Substitutions in a nanobody designed against a bacterial VOC domain-containing protein

Target, a bacterial VOC domain-containing protein: MSQSLFLVTLVVDDYDRAKDFYCGALGFDCLQDDVQPDGKRWVVVGPTGEDGAAFLLAQAANDRQMAAMGNQTGGRVGFFLKTDDFARDHSSMLANGVQFLEGPRHEVYGTVAVFSDPYGNTFDLIEHVAG

Starting nanobody (VHH): QVQLVESGGGVVQPGRSLRLSCAASGFTGAFLRMGWYRQAPGKQRELVASIFVQISFANYADSVKGRFTISRDNSKNTMYLQMNSLKPEDTAVYYCATQRYSPSSYGTLDHWGQGTQVTVSS

Modelled complex:
Amino acid sequence: MSQSLFLVTLVVDDYDRAKDFYCGALGFDCLQDDVQPDGKRWVVVGPTGEDGAAFLLAQAANDRQMAAMGNQTGGRVGFFLKTDDFARDHSSMLANGVQFLEGPRHEVYGTVAVFSDPYGNTFDLIEHVAG
Amino acid sequence: QVQLVESGGGVVQPGRSLRLSCAASGFTGAFLRMGWYRQAPGKQRELVASIFVQISFANYADSVKGRFTISRDNSKNTMYLQMNSLKPEDTAVYYCATQRYSPSSYGTLDHWGQGTQVTVSS
């Protein structure tokens, strides 16, 4: 028997704008994009592969949710994108226009840099040391 | 030290317009979000308008939609709030605020101006 966290909700202004960033600039897969019987969309994006959680893109439905875009964690870096090759992905993301908020740092635990999505959600891009 | 300086407040008659400015200085790095908030006497501070810097998407409180417009001038590091068709209910102290990433905090920090008074009365 096992459990896992598999989806994290990301509040966005528009499904397609958010898909353009996550799938275009970050290279995530669009894992699902279904219109449900009630007309809502179920949009899931995530890194290629079997590990880790994916994002459920949720369009903000009111002023409170609009205010929470980019601020779901109260300003803490909220998401951690693990990579097996920091230099490759950092270079690709820069070429695709991803805004990095600092240059690469070489820490005891690995190589890391903070980037943001268009809403101001902040991420570590991190490659752990081999070990 | 980040400094935000609001200007453009004043006393105006109902139906008139004002343009608020917020000049930002004393920082490195990029703002992720900028906005205007207001607080009337005895009330809680409320969001009026904000802009997501990367995509230039603006959101507005329902009470000001269609009347107020937020904008930026990247070359001057200045944000504006154009307030048209002002009503007595718009009377408040208006604050600009920014959200920026702080490496030393490993997170984002909010910065606030000292506020500028807007009074709409006949």

The site spans helix, strand and loop. The nanobody's CDR2 lies against target M66, M69, P118 and Y119, a largely nonpolar surface. CDR1 meets target L101 and the backbone around target M69, while CDR3 reaches the strands bearing target V114 and D124 and the loop at target G75.

All structures and binding effects are predictions from modelled interfaces, not measurements. Numbering is sequential along each chain rather than by an antibody scheme, and residues belong to the nanobody unless marked as the target's. Each design is made from and compared with the incumbent, the best design so far.

1. Y101→F/T108→Y alters two CDR3 residues: Y101 rests on target L101 and V114, and T108 hydrogen-bonds to the backbone of target G75. The variant is predicted to bind less tightly than the starting design, which remains the incumbent. It cannot be placed reliably on the target, so its contacts are unknown. Either the lost hydroxyl at 101 or a bulky ring beside the target loop could be responsible.

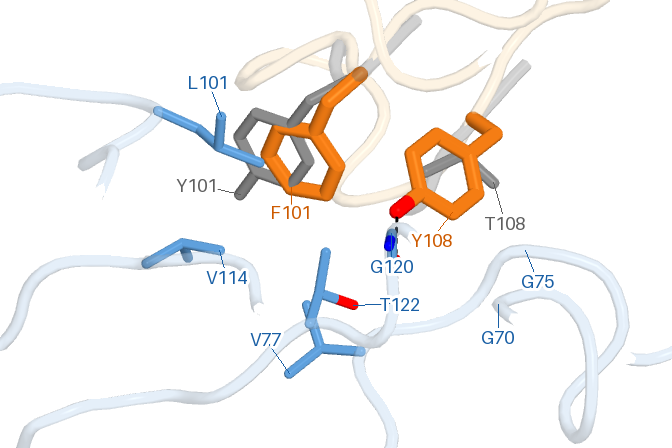
Y101→F/T108→Y near target G75, L101 and V114, with old side chains gray, new ones orange and target residues blue. Here and below, any dashes link polar atoms that lie close in one sampled model; only those that persist from model to model count as bonds in the text.

2. L32→D/Y101→D puts aspartate in place of L32, which lies against target L101 and G120, and Y101, which covers target L101 and V114. As a result, predicted affinity decreases, and the pair is dropped. No dependable pose emerges, but carboxylates would probably pay to shed water against these nonpolar residues.

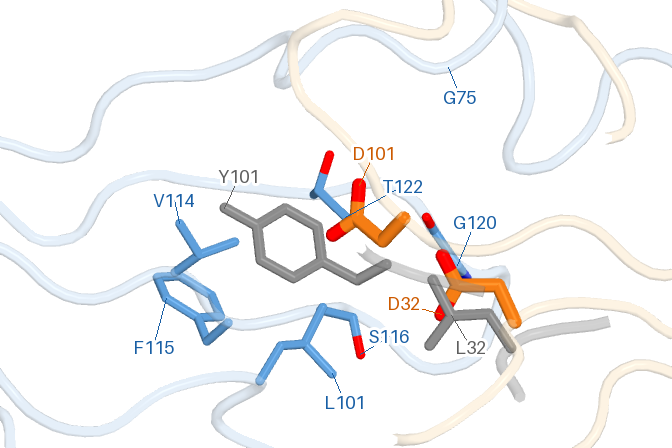
L32→D/Y101→D laid onto the incumbent's pose, near target L101, V114 and G120.

3. F52→I/N59→S shrinks two CDR2 residues: F52 contacts target M69 and Y119, and N59 contacts target M66. Applied to the incumbent, the pair favors predicted binding and is carried forward. I52 keeps both partners, while S59 makes no lasting contact. F57 now reaches target M69, and framework K65 forms a salt bridge with target D63. Meanwhile, R33 loses its hydrogen bond to target A67, and Y106 loses its packing on target V77 and its hydrogen bond to target D124. Smaller side chains may let the CDR2 side settle better, though neither substitution can be credited separately.

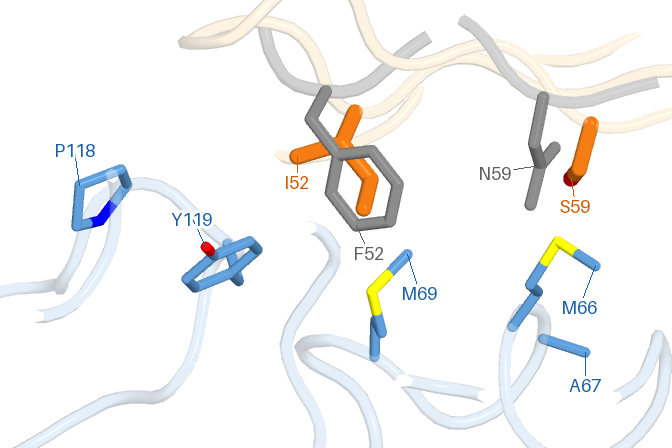
F52→I/N59→S beside target M66, M69 and Y119.

4. L32→S/R33→I changes CDR1, where L32 touches target L101 and R33 hydrogen-bonds to the backbone of target M69. This variant is expected to bind far less tightly than the incumbent and is set aside. Its placement is uncertain. Serine offers little nonpolar surface and isoleucine has no side-chain hydrogen-bond donor, so both interactions may suffer.

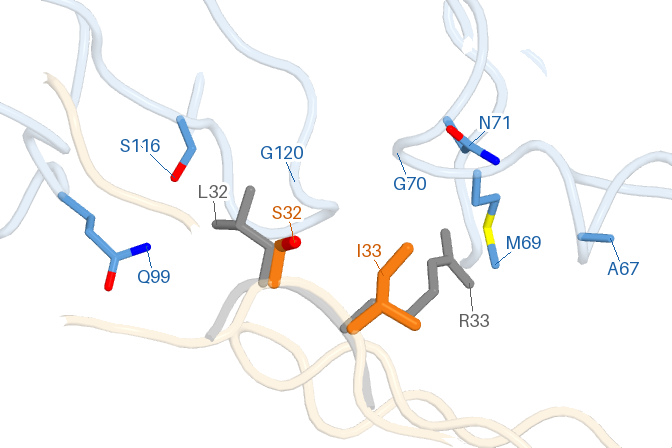
L32→S/R33→I laid onto the incumbent's pose, near target A67, M69 and G120.

5. Q54→N shortens a residue that hydrogen-bonds to the backbone of target D117 and leans on target P118. As a result, computed affinity falls, and Q54 stays. The model gives no trustworthy pose, but because the amide is preserved, the likely problem is reach.

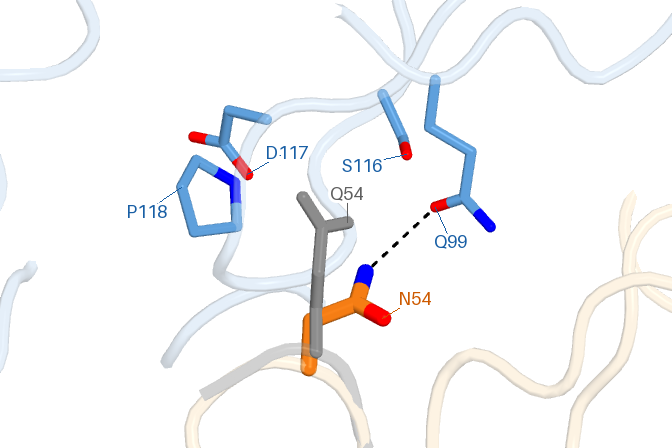
Q54→N beside target Q99, D117 and P118.

6. I55→L/Y106→F replaces I55, which sits against target R17, P118 and Y119, and Y106, which only grazes target R76. Applied to the incumbent, the pair strongly disfavors predicted binding and is not kept. There are no reliable contacts to explain so large an effect from conservative changes. Altered branching at 55 and the missing hydroxyl at 106 both remain candidates.

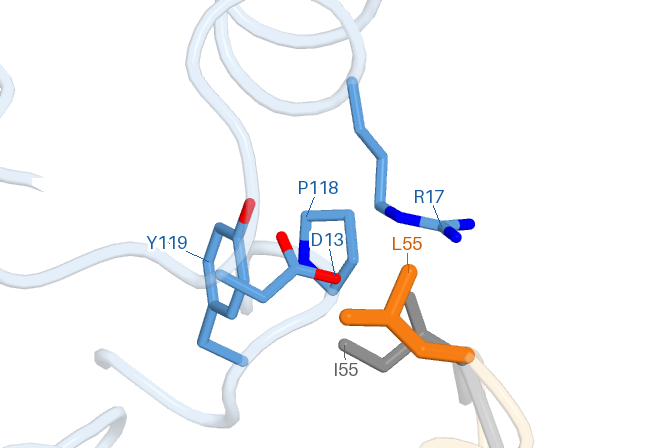
I55→L beside target R17, P118 and Y119.

7. R33→N/Q54→K changes the residues that hydrogen-bond to the target backbone at M69 and D117, respectively. The variant is modelled as binding much less tightly than the incumbent, which stands. Its pose is unresolved. Asparagine may be too short to replace arginine, and lysine brings a charge where a neutral amide sat.

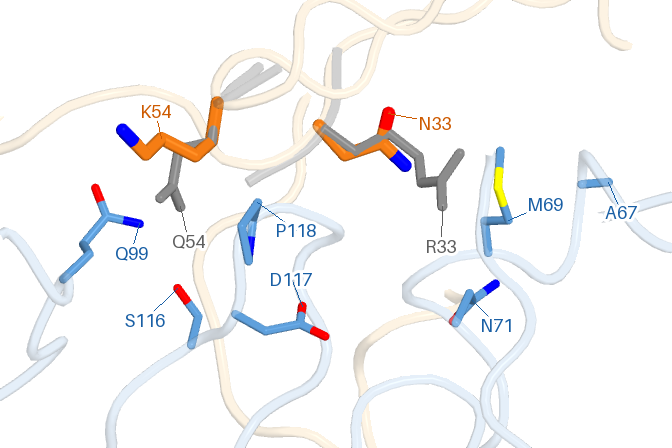
R33→N/Q54→K laid onto the incumbent's pose, near target M69, D117 and P118.

8. R33→L/I52→W removes the arginine bonded to the backbone of target M69 and enlarges the residue packed against target M69 and Y119. As a result, predicted affinity drops sharply, and both are discarded. The variant has no well-defined placement. Leucine's side chain cannot hydrogen-bond, and tryptophan may crowd a space that isoleucine fits.

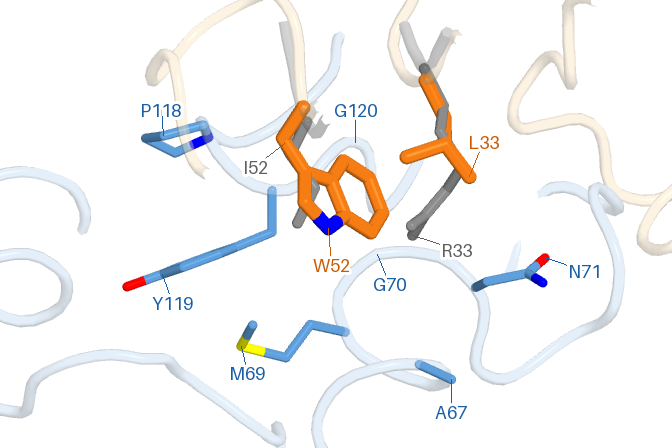
R33→L/I52→W laid onto the incumbent's pose, near target M69 and Y119.

9. F57→G/T108→Q replaces F57, which spans target D13, M66 and M69, and T108, which pairs backbone to backbone with target G75. Applied together, they are computed to disfavor binding heavily, leaving the incumbent in place. The new contacts cannot be assigned. Glycine gives up side-chain packing and may loosen CDR2, while the longer glutamine may fit poorly against the target loop.

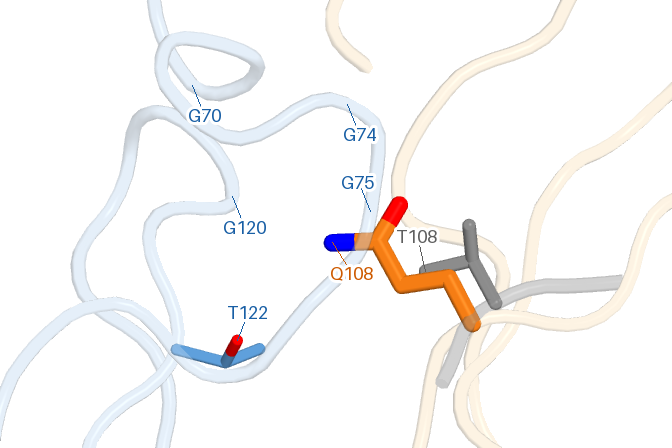
T108→Q beside target G74 and G75.

10. R33→L/Y101→H alters the hydrogen-bond partner of target M69 and the ring lying on target L101 and V114. This design is predicted to bind far more weakly than the incumbent and is rejected. No convincing pose is found. R33→L is shared with design 8, which casts suspicion on it, but the smaller, more polar histidine may also cover the nonpolar patch less well.

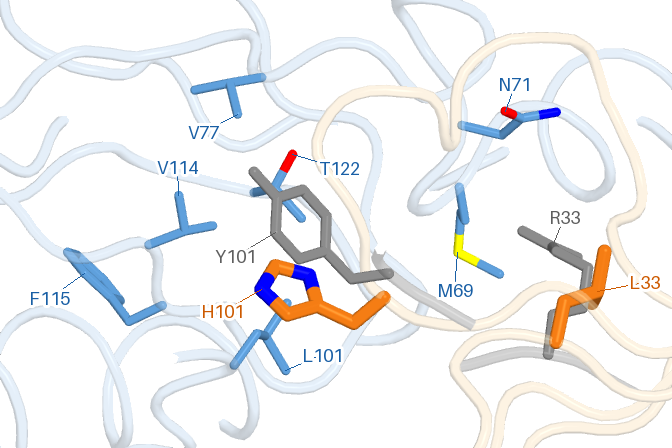
R33→L/Y101→H laid onto the incumbent's pose, near target M69, L101 and V114.

11. F57→L/T108→S trims F57, which lies across target D13, M66 and M69, and T108, which adjoins target G75. With these substitutions, predicted affinity roughly holds, and the incumbent is retained. L57 keeps the same partners, S108 keeps the packing and backbone hydrogen bond, and Q54 gains a hydrogen bond to target Q99. Leucine apparently supplies enough nonpolar surface, and the backbone bond seems not to need threonine's methyl group.

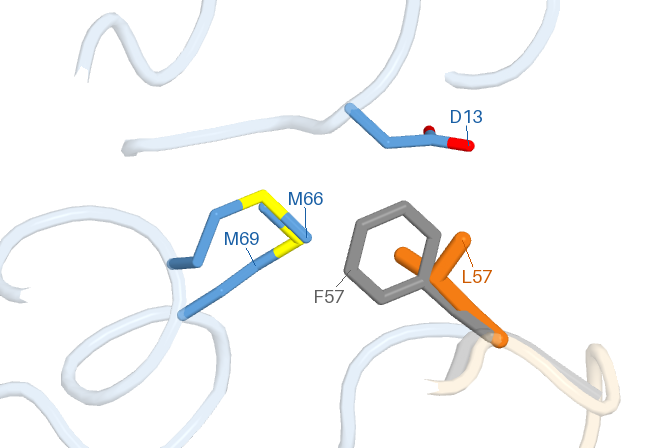
F57→L beside target D13, M66 and M69.

12. I55→Y/F57→L changes I55, in contact with target R17, P118 and Y119, and F57, in contact with target D13, M66 and M69. Applied to the incumbent, the pair favors modelled binding and is adopted. Y55 keeps the partners of isoleucine, L57 now touches target D13 and Y119, and Q54 again bonds to target Q99. A tyrosine ring may pack more broadly against arginine, proline and another ring. The neutral result of design 11 points toward Y55, although neither substitution is tested alone.

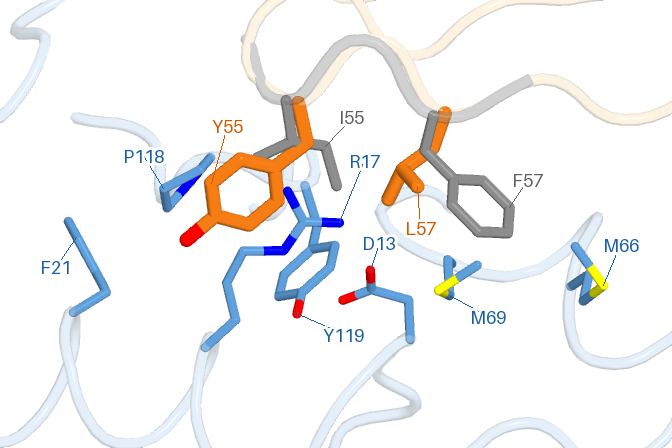
I55→Y/F57→L beside target D13, R17, P118 and Y119.

13. Q54→D/Y106→V replaces Q54, now hydrogen-bonded to target Q99 and S116 and resting on target P118, and Y106, which brushes target G75 and R76. As a result, expected affinity decreases steeply, and the incumbent stays. The pose is too uncertain to interpret. Aspartate shares the short reach of asparagine in design 5 and adds a charge near target D117, though valine could also distort CDR3.

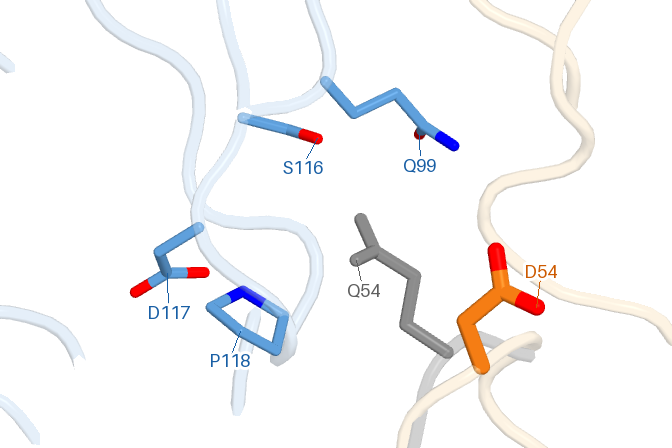
Q54→D laid onto the incumbent's pose, near target Q99, S116 and D117.

14. R33→E/Y55→M reverses the charge of the residue bonded to target M69 and removes the ring against target R17, P118 and Y119. The combination is predicted to disfavor binding greatly and is dropped. No reliable complex results. Glutamate cannot donate a hydrogen bond to a backbone carbonyl, and flexible methionine may be a poor replacement for a flat ring.

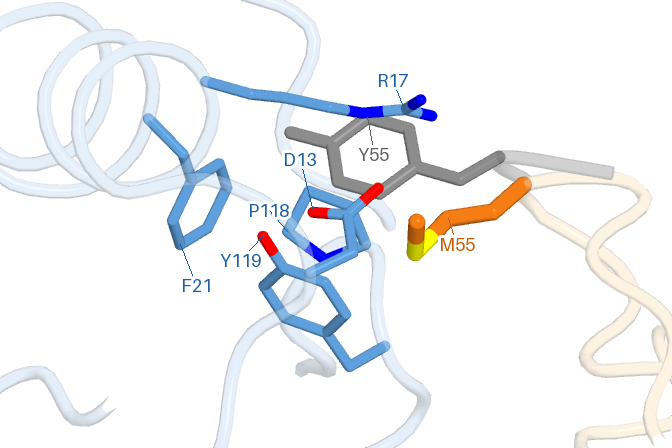
Y55→M beside target R17, P118 and Y119.

15. Y106→M replaces a tyrosine in only marginal contact with target G75 and R76. Applied to the incumbent, it is about binding-neutral in the prediction and is not carried forward. M106 finds no steady partner, which suggests that the ring contributes little in this arrangement of CDR3.

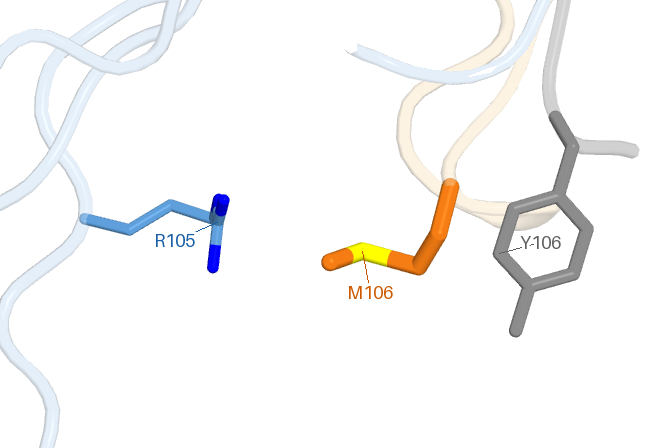
Y106→M near target R105, with the incumbent laid onto the variant's pose.

16. G107→E adds an acidic side chain at a CDR3 position that just skims target G75. Taken alone, G107→E is predicted to make binding much tighter, and the variant becomes the incumbent. E107 itself touches target G75 and R76 only lightly. However, Y106 now packs against target V77 and V114 and regains its hydrogen bond to target D124, while L57 leaves target Y119. Replacing glycine may restrain the loop in a shape that seats Y106. Attraction to target R76 could also help, although no salt bridge is seen.

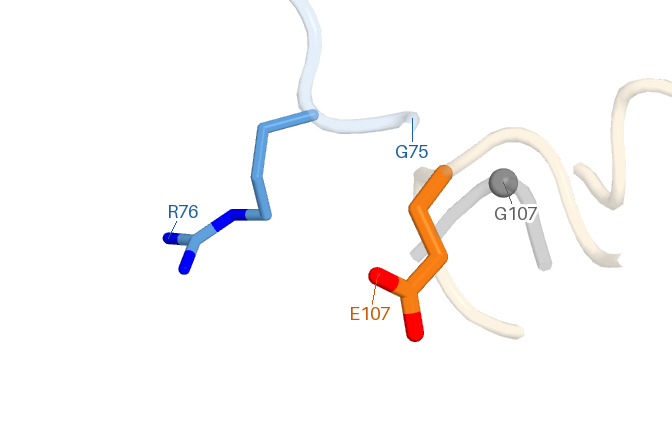
G107→E beside target G75 and R76.

Design 16 is the best overall and carries F52→I/I55→Y/F57→L/N59→S/G107→E. Its predicted binding is far better than that of the start, and its interface is modelled with moderate confidence.

Final sequence: QVQLVESGGGVVQPGRSLRLSCAASGFTGAFLRMGWYRQAPGKQRELVASIIVQYSLASYADSVKGRFTISRDNSKNTMYLQMNSLKPEDTAVYYCATQRYSPSSYETLDHWGQGTQVTVSS

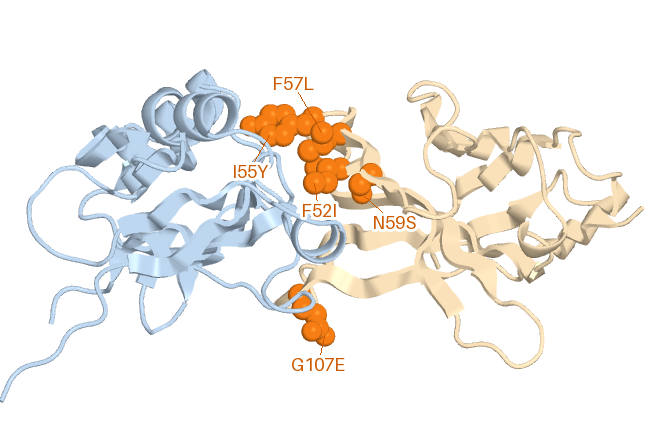
The whole final complex, with the target pale blue, the nanobody pale orange and side chains that differ from the start as orange spheres.

The predictions favor nonpolar packing of the right size, accompanied by polar side chains long enough to reach their partners. In CDR2, this means isoleucine at 52 against target M69 and Y119, tyrosine at 55 against target R17, P118 and Y119, and leucine or phenylalanine at 57. L32 and Y101 cover the patch around target L101. Glutamine at 54 reaches target Q99, S116 and D117, arginine at 33 bonds to the backbone of target M69, and framework K65 pairs with target D63. In CDR3, the models prefer glutamate to glycine at 107, with Y106 seated on target V77, V114 and D124 and a small threonine or serine at 108 beside target G75.

The predictions disfavor shortening Q54. On the evidence of paired substitutions only, they also argue against replacing R33, putting small polar or acidic residues at 32 or 101, placing bulky ones at 52 or 108, and removing the side chain at 57.